User: What surface does this minibinder cover on its target, a polyhydroxyalkanoic acid synthase from Xanthomonadales?

Target: MPSIDIQRKHGLGLKKARAVVEDIAYAMAERFEFESAWNGDTLLFERSGVRGGIVVAADSVRVHADLGFMLMLMKPAIEDEIRRHLDEHFA

Starting binder: SPEERREARRLTRQIHRAIRSFVRFLRRFIREHRGDPEAVRAAKDMIGTLEFIADLLDWLRGGVAVRDLRGLLRLVRSLKRAVEAAQ

Modelled complex:
């Protein structure tokens, strides 16, 4: 089971939701040097210490990630920040 | 509370210092173990993770609880000691 598993409903439809995720992924990749790639409607991402994906549907988005051992102590703060970003972008 | 925020900032500074110290050690370790590609790869992965933690601390804007910051500081210090002992 993933360390992080957060889902949010939205009304954007698939095309707009993919565009929002692409913008988030670009910003995160620039800040944190994530490698990312689309596999269908899932944006896969990884770097040392974390790997996961953002599953995009027409009416929902789901962020899941496995956190490496050292990052688990920061899990609650990471989850709060993910929720805040989802609220801001899928409001 | 103001006291918790002050302690969190103090701990965060200590974690950054511990990470820098560990990364410096790991870079030396890499130079000294060039004939061992598995050890070099593990050391490079550790550097990447440590630098990511440092960036995350800045990005999370003090959202990490003091208890977890204390645990993280102990973890970084303990891992450095363990790698030094195994050298």
């Amino acid at each position: 089971m993933p360390s992080i598993d957060i889902q949010r409903k939205h009304g954007l439809g698939l095309k707009k939701a993919r565009a929002v995720v692409e913008d988030i992924a670009y910003a995160m990749a620039e800040r944190f040097e994530f490698e990312s790639a689309w596999n269908g409607d899932t944006l896969l991402f990884e770097r040392s210490g974390v790997r996961g994906g953002i599953v995009v549907a027409a009416d929902s988005v789901r962020v899941h990630a496995d956190l490496g051992f050292m990052l688990m102590l920061m899990k609650p703060a990471i989850e709060d920040e993910i929720r805040r970003h989802l609220d801001e972008h899928f409001a | 509370s103001p006291e918790e925020r002050r302690e969190a900032r103090r701990l965060t500074r200590q974690i950054h210092r511990a990470i820098r110290s560990f990364v410096r050690f790991l870079r030396r370790f890499i130079r000294e173990h060039r004939g061992d590609p598995e050890a070099v790869r593990a050391a490079k992965d550790m550097i990447g993770t440590l630098e990511f933690i440092a960036d995350l601390l800045d990005w999370l804007r003090g959202g990490v609880a003091v208890r977890d910051l204390r645990g993280l500081l102990r973890l970084v210090r303990s891992l450095k000691r363990a790698v030094e002992a195994a050298q």

Model: Its second and third helices cover a largely hydrophobic patch including target Phe32, Met70, Leu71 and Met74, bordered by Arg31, Arg47, Glu81 and His85. All structures and binding outcomes here are computed, not measured. Each candidate carries replacements in the binder and is compared with the reference, the best design so far.

User: What does p.Leu60Ala + p.Leu72Phe do? Leu60 touches target Ala77, Ile78 and Glu81, and Leu72 touches target Met74.

Model: Predicted binding is sharply reduced. No reliable complex emerges, so neither the shorter alanine nor the bulkier phenylalanine can be singled out.

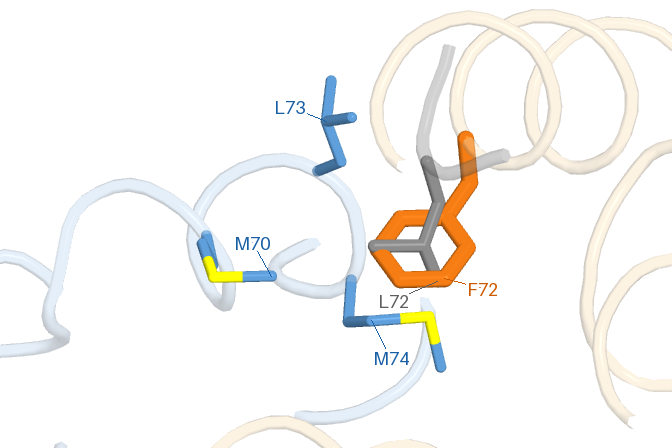
Binder p.Leu72Phe near target Met70, Leu73 and Met74, with old side chains gray, new ones orange and target residues blue. In every panel, a dashed line is a polar contact in that particular model; some don't hold up in repeat predictions, and the text doesn't count them.

User: And p.Leu60Glu + p.Arg61Met + p.Leu79Ile? Beyond Leu60's contacts, Leu79 meets target Met70, while Arg61 has no stable partner.

Model: This greatly underperforms in silico. Glu60 disengages, although Met61 reaches target Ile78 and Glu81 and Ile79 keeps Met70. An acid may be unwelcome beside target Glu81.

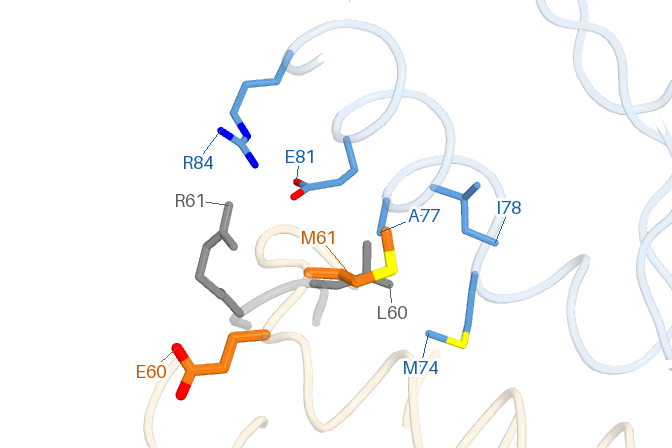
Binder p.Leu60Glu + p.Arg61Met near target Ala77, Ile78 and Glu81.

User: What about p.Phe52Gln + p.Val64Met? Phe52 nestles among target Phe32, Phe34, Arg47, Val50 and Leu71; Val64 grazes Met74 and Ala77.

Model: Predicted binding is greatly reduced. Met64 settles against those same neighbors, but Gln52 retains only target Arg47. A polar amide probably substitutes poorly for the ring in this hydrophobic pocket.

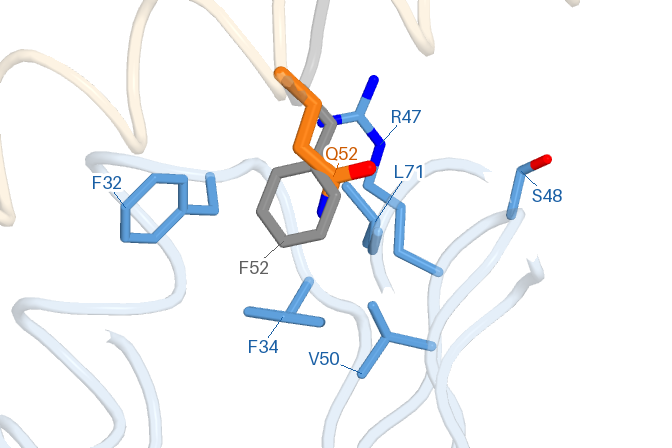
Binder p.Phe52Gln near target Phe32, Phe34, Arg47, Val50 and Leu71.

User: How does p.Trp59Ile + p.Leu72Phe fare? Trp59 spans target Met28, Arg31, Phe32, Glu81 and His85; Leu72 meets Met74.

Model: It underperforms badly in silico, with no dependable binding arrangement. Losing the broad ring may matter, but Phe72 could also be responsible.

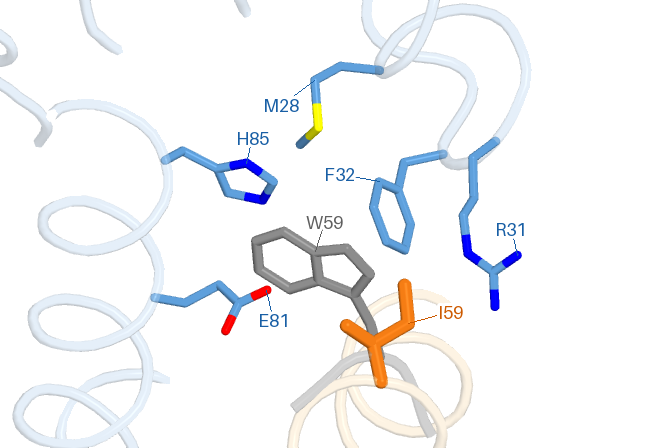
Binder p.Trp59Ile near target Met28, Arg31, Phe32, Glu81 and His85.

User: And p.Leu50Trp + p.Leu79Glu? Leu50 brushes target Met70, and Leu79 rests against it.

Model: Predicted binding is improved, making this the reference. Trp50 now leans on target Met70 while Glu79 only skims it, and binder Leu60 and Val64 engage target Met74. Extra burial at 50 or a better-solvated side chain at 79 could contribute.

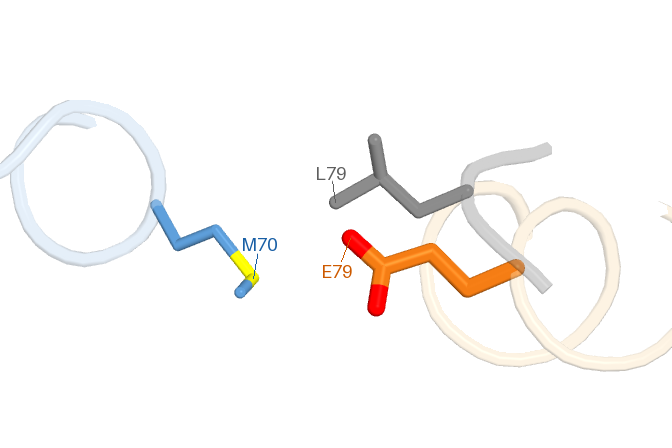
Binder p.Leu79Glu near target Met70.

User: What about p.Ile53Trp + p.Leu60Asn + p.Glu79Phe? Ile53 contacts target Met70, Leu71 and Met74; Leu60 contacts Met74, Ala77 and Ile78; Glu79 skims Met70.

Model: Predicted binding is severely reduced, and the binder's placement is uncertain. Crowding at 53 or lost hydrophobic contact at 60 is plausible, but no replacement is isolated.

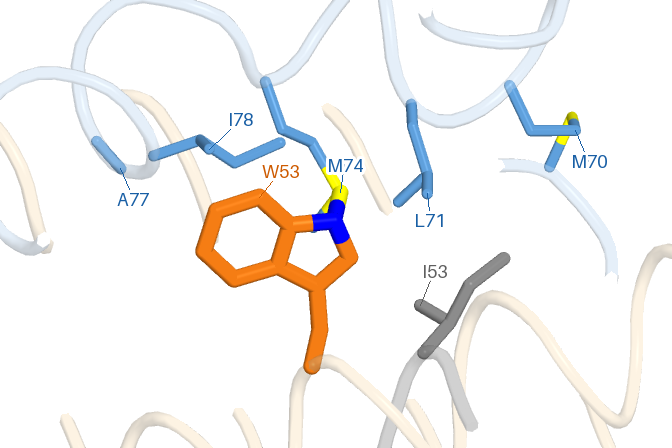
Binder p.Ile53Trp near target Met70, Leu71 and Met74.

User: And p.Ile53Asn + p.Glu79Asp, starting from those same contacts?

Model: Predicted binding is essentially unchanged, so the reference stays. Asn53 only grazes target Met70, Leu71 and Met74, and Asp79 remains peripheral. Binder Leu72 regains target Met74, perhaps compensating. Close hydrophobic contact at 53 seems dispensable here.

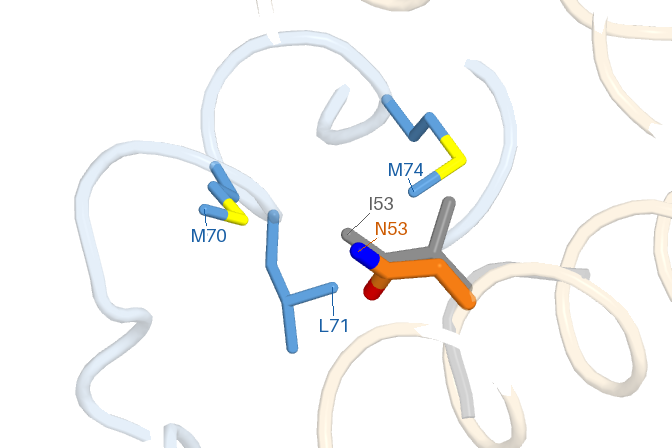
Binder p.Ile53Asn near target Met70, Leu71 and Met74.

User: What does p.Leu60Pro + p.Val64Ile do? Both original residues touch target Met74, with Leu60 also reaching Ala77 and Ile78.

Model: The candidate greatly underperforms in silico. Ile64 adds target Ala77, but Pro60 disengages, the binder shifts, and its Phe52 loses target Arg47 and Val50. Proline, lacking a backbone NH, may distort the helix end.

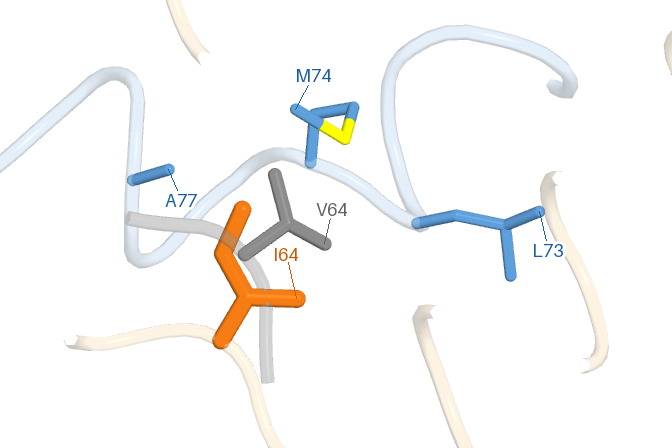
Binder p.Val64Ile near target Leu73, Met74 and Ala77.

User: And p.Asp68Asn + p.Leu72Asn? Both positions currently lie against target Leu73.

Model: Predicted binding is heavily reduced, with no trustworthy complex to inspect. Making 72 polar might weaken the third helix's hydrophobic face, though that is inference.

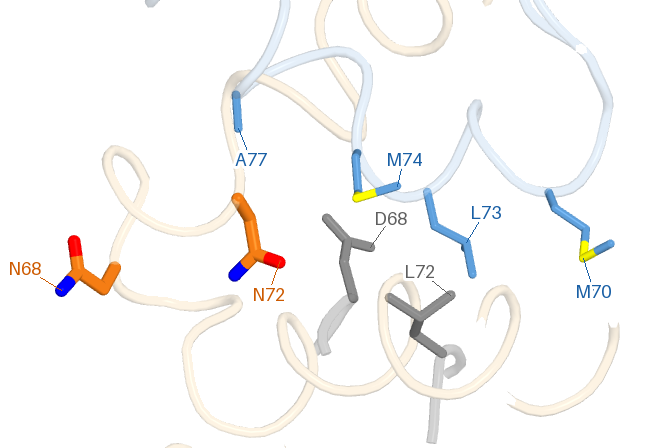
Binder p.Asp68Asn + p.Leu72Asn, overlaid on the reference's pose, near target Met70, Leu73 and Met74.

User: How about p.Phe52Leu + p.Asp68Leu? Phe52 contacts target Phe32, Arg47, Val50 and Leu71; Asp68 contacts Leu73.

Model: It underperforms by a wide margin in silico. Leu52 loses target Val50, and Leu68 scarcely reaches Leu73. Alongside the glutamine candidate, this suggests the pocket needs a ring's size and shape, although both candidates carry another replacement.

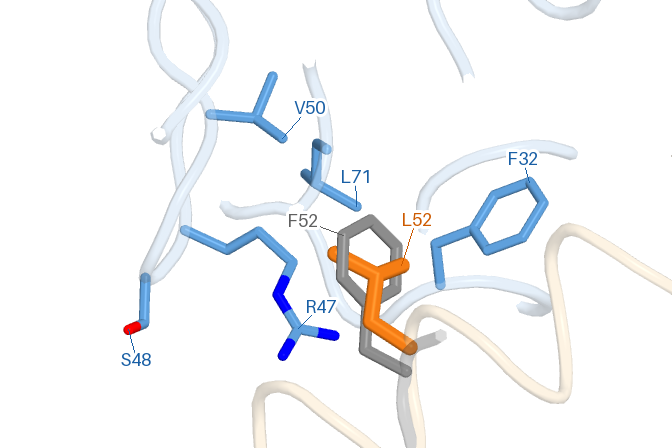
Binder p.Phe52Leu near target Phe32, Arg47, Val50 and Leu71.

User: What about p.Trp50Leu + p.Asp55Lys? Trp50 leans on target Met70, and Asp55 on target Phe32.

Model: This outperforms the reference in silico and takes its place. Leu50 brushes Met70, and Lys55 keeps Phe32. Binder Met46 gains target Met70, binder Phe52 regains target Phe34, and binder Gly48 recovers a backbone hydrogen bond to target Arg47. Lysine may suit the nearby target Glu33, but restoring leucine could also help.

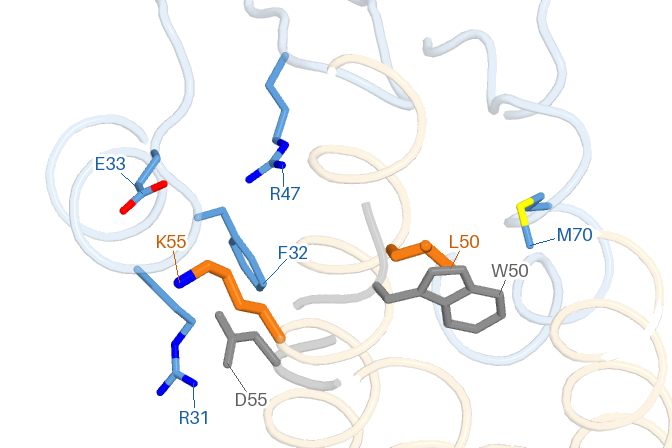
Binder p.Trp50Leu + p.Asp55Lys near target Phe32, Glu33, Arg47 and Met70.

User: And p.Ile53Leu + p.Asp68Thr? Ile53 touches target Met70, Leu71 and Met74; Asp68 touches Leu73.

Model: Predicted binding is reduced. Thr68 keeps Leu73, but Leu53 loses Met70, and binder Leu56 loses target Leu71 and Met74. Since asparagine at 53 is tolerated, disturbed neighbors or the change at 68 seem likelier causes than lost contact at 53 itself.

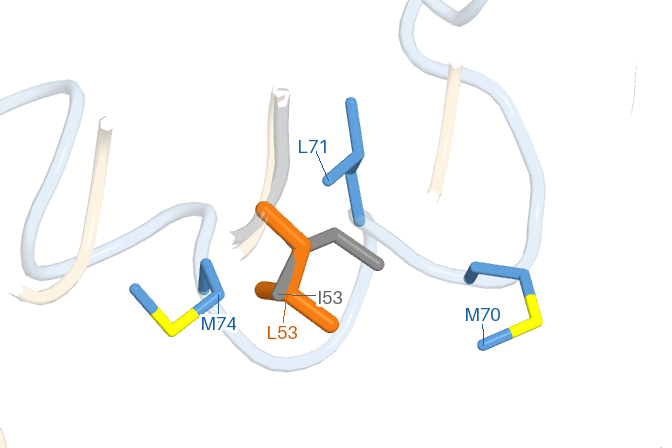
Binder p.Ile53Leu near target Met70, Leu71 and Met74.

User: What does p.Gly48Tyr + p.Leu56Met + p.Leu57Phe do? Gly48's backbone bonds to target Arg47, Leu56 contacts Phe32, Leu71 and Met74, and Leu57 contacts Met74.

Model: It underperforms heavily in silico. Tyr48 keeps the bond and rests against target Arg47 and Ser48, Phe57 keeps Met74, and Met56 loses Leu71. Binder Met46 and Thr49 both leave target Met70, so added bulk may unseat the helix.

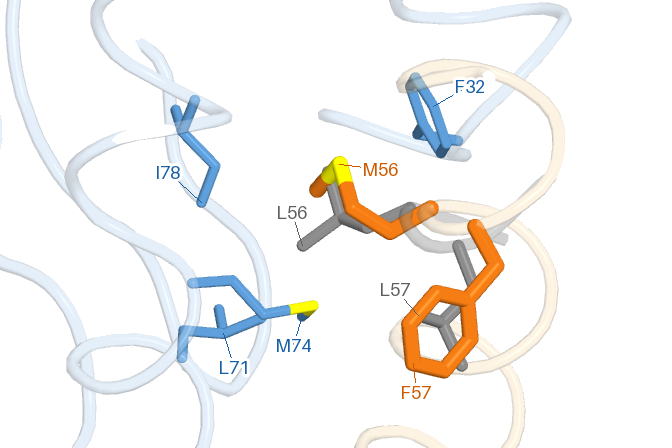
Binder p.Leu56Met + p.Leu57Phe near target Phe32, Leu71 and Met74.

User: And p.Lys55His + p.Trp59Leu + p.Val64Met? Lys55 meets target Phe32, Trp59 stretches between Met28 and His85, and Val64 meets Ala77.

Model: Predicted binding is much reduced. Met64 moves to target Met74, His55 hardly touches Phe32, and Leu59 only skims Arg31, Phe32 and Glu81. Like isoleucine, leucine probably cannot cover this site as a flat ring does.

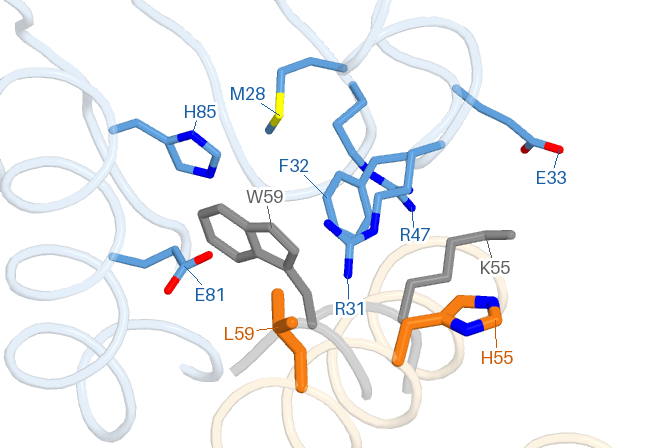
Binder p.Lys55His + p.Trp59Leu near target Arg31, Phe32, Glu81 and His85.

User: What about p.Asp45Glu + p.Trp59Phe? Asp45 hydrogen-bonds to target Ser48, and Trp59 has the same contacts.

Model: Predicted binding is about unchanged, and the reference stands. Glu45 keeps the bond, while Phe59 holds target Arg31, Phe32 and Glu81 but loses Met28 and His85. A smaller aromatic ring appears sufficient.

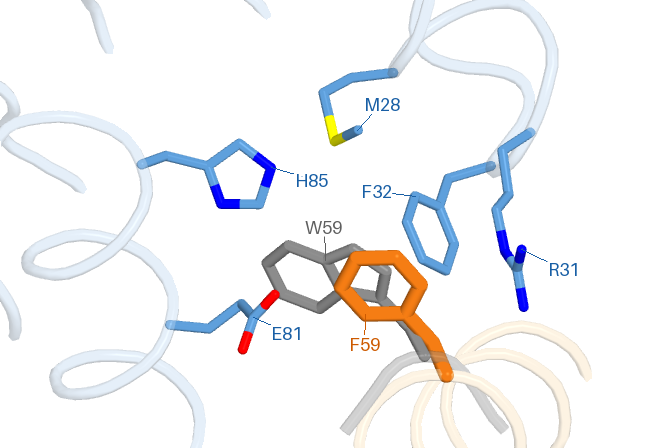
Binder p.Trp59Phe near target Met28, Arg31, Phe32, Glu81 and His85.

User: And p.Val64Ile + p.Leu72Tyr + p.Glu79Asp? Val64 touches target Ala77, Leu72 touches Met74, and Glu79 touches Phe69 and Met70.

Model: The candidate underperforms severely in silico. Tyr72 trades target Met74 for Met70 and Leu73, hydrogen-bonding to Met70's backbone, while Ile64 and Asp79 make only glancing contact. As with phenylalanine, a ring at 72 may fit poorly.

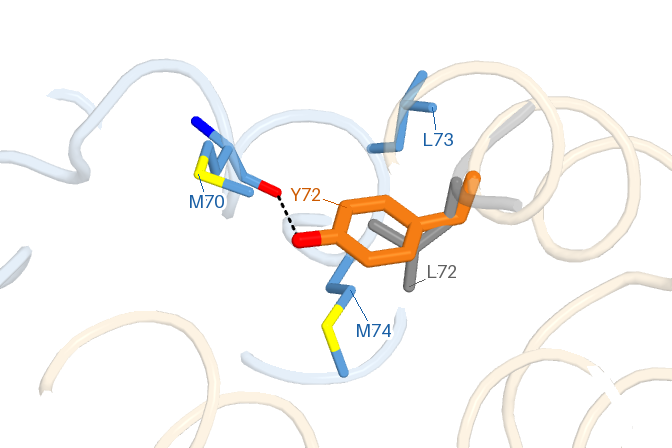
Binder p.Leu72Tyr near target Met70, Leu73 and Met74.

User: How about p.Leu56Met + p.Leu57Val + p.Glu79Leu? Both leucines contact target Met74, Leu56 also Phe32 and Leu71, and Glu79 contacts Phe69 and Met70.

Model: Predicted binding is steeply reduced. Met56 adds target Ile78 and Val57 keeps Met74, but Leu79 disengages, and binder Met46 and Thr49 again leave target Met70. That loss, shared by both Met56 candidates, may outweigh the added contact.

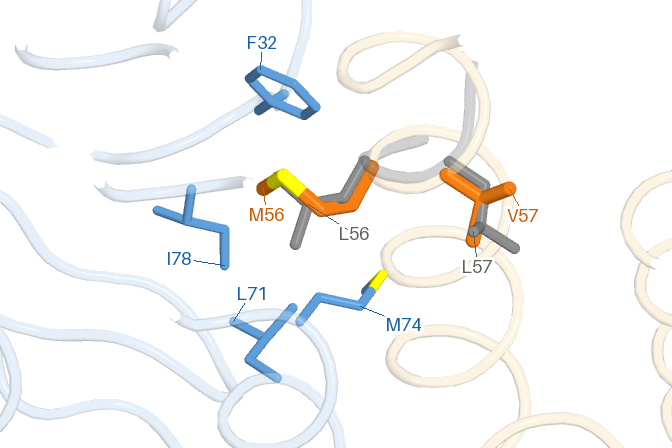
Binder p.Leu56Met + p.Leu57Val near target Phe32, Leu71, Met74 and Ile78.

User: And p.Ala8Ser + p.Trp59Tyr + p.Asp68Asn? Ala8 has no lasting target contact, Trp59 covers the site around target Phe32 and Glu81, and Asp68 rests against Leu73.

Model: This outperforms in silico and becomes the reference. Tyr59 covers target Met28, Arg31, Phe32 and Glu81 and hydrogen-bonds to Glu81 and His85, which phenylalanine cannot do. Asn68 bonds to target Leu73's backbone, and Ser8 stays clear of the interface. The new bonds plausibly share the credit, which points to Asn72 as the problem in the earlier Asn68 candidate.

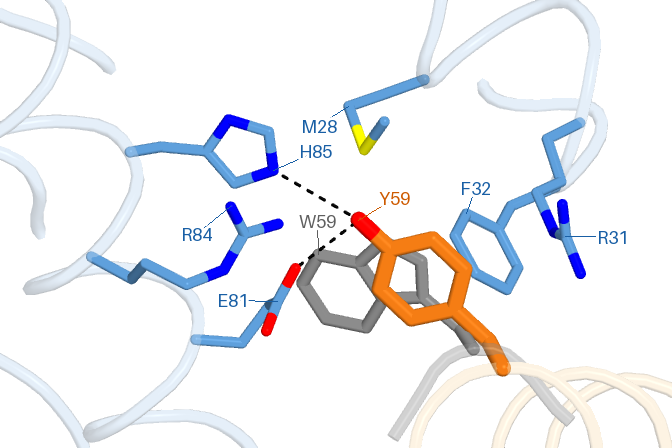
Binder p.Trp59Tyr near target Met28, Arg31, Phe32, Glu81 and His85.

User: What about p.Thr49Gln + p.Asn68Gln + p.Glu79Gln? Thr49 grazes target Arg47, Ser48, Gly49 and Met70, Asn68 bonds to Leu73's backbone, and Glu79 contacts Phe69 and Met70.

Model: Predicted binding is reduced. Gln49 gains hydrogen bonds to the backbone of target Phe69 and Met70, but Gln68 loses the Leu73 bond and Gln79 keeps only Phe69. The longer amide at 68 may overshoot its partner.

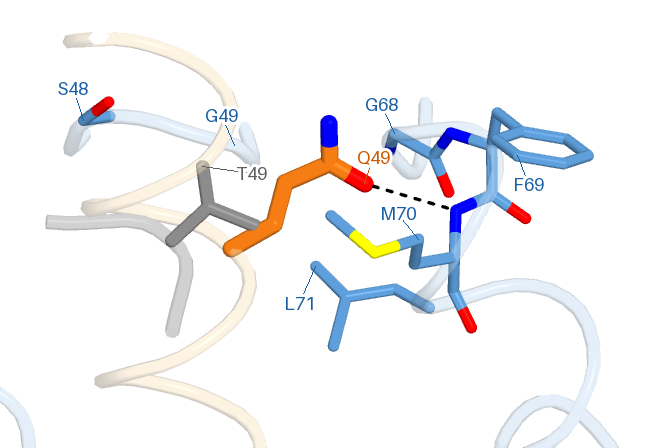
Binder p.Thr49Gln near target Gly68, Phe69 and Met70.

User: Which design comes out best overall?

Model: The one carrying p.Ala8Ser + p.Asp55Lys + p.Trp59Tyr + p.Asp68Asn + p.Leu79Glu. Its predicted binding is greatly improved over the start, with a confidently modelled interface.

Final binder: SPEERRESRRLTRQIHRAIRSFVRFLRRFIREHRGDPEAVRAAKDMIGTLEFIAKLLDYLRGGVAVRNLRGLLRLVRSEKRAVEAAQ

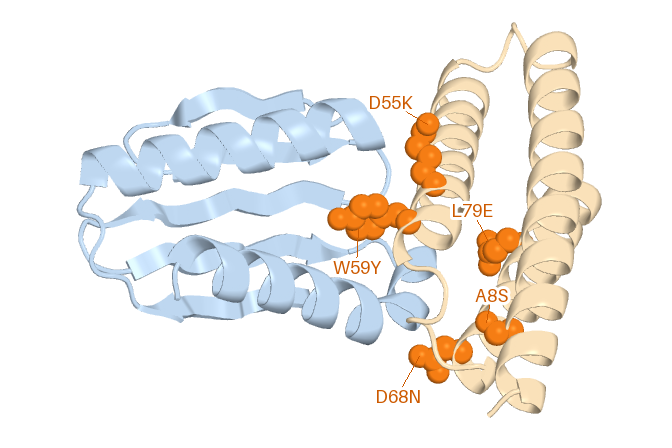
The final complex, target pale blue and binder pale orange, with side chains that differ from the start as orange spheres.

User: So what does this target want from a binder?

Model: The predictions favor a hydrophobic center with hydrogen bonds at its rim. Binder Phe52 fills the pocket lined by target Phe32, Phe34, Val50 and Leu71. Position 59 favors an aromatic ring, with tyrosine also bonding to target Glu81 and His85. Leucines at binder 56, 57 and 72 cover target Met74, while Leu60 and Val64 meet target Ala77. At the edges, the best design has Lys55 beside target Phe32, Asn68 at the Leu73 backbone, and Glu79 beside Phe69 and Met70.

The predictions disfavor nonaromatic residues at 52 or 59, small, polar or proline replacements at 60, larger residues at 64, rings or asparagine at 72, and methionine at 56 paired with changes at 57. Because replacements always come in combination, each individual preference remains an inference.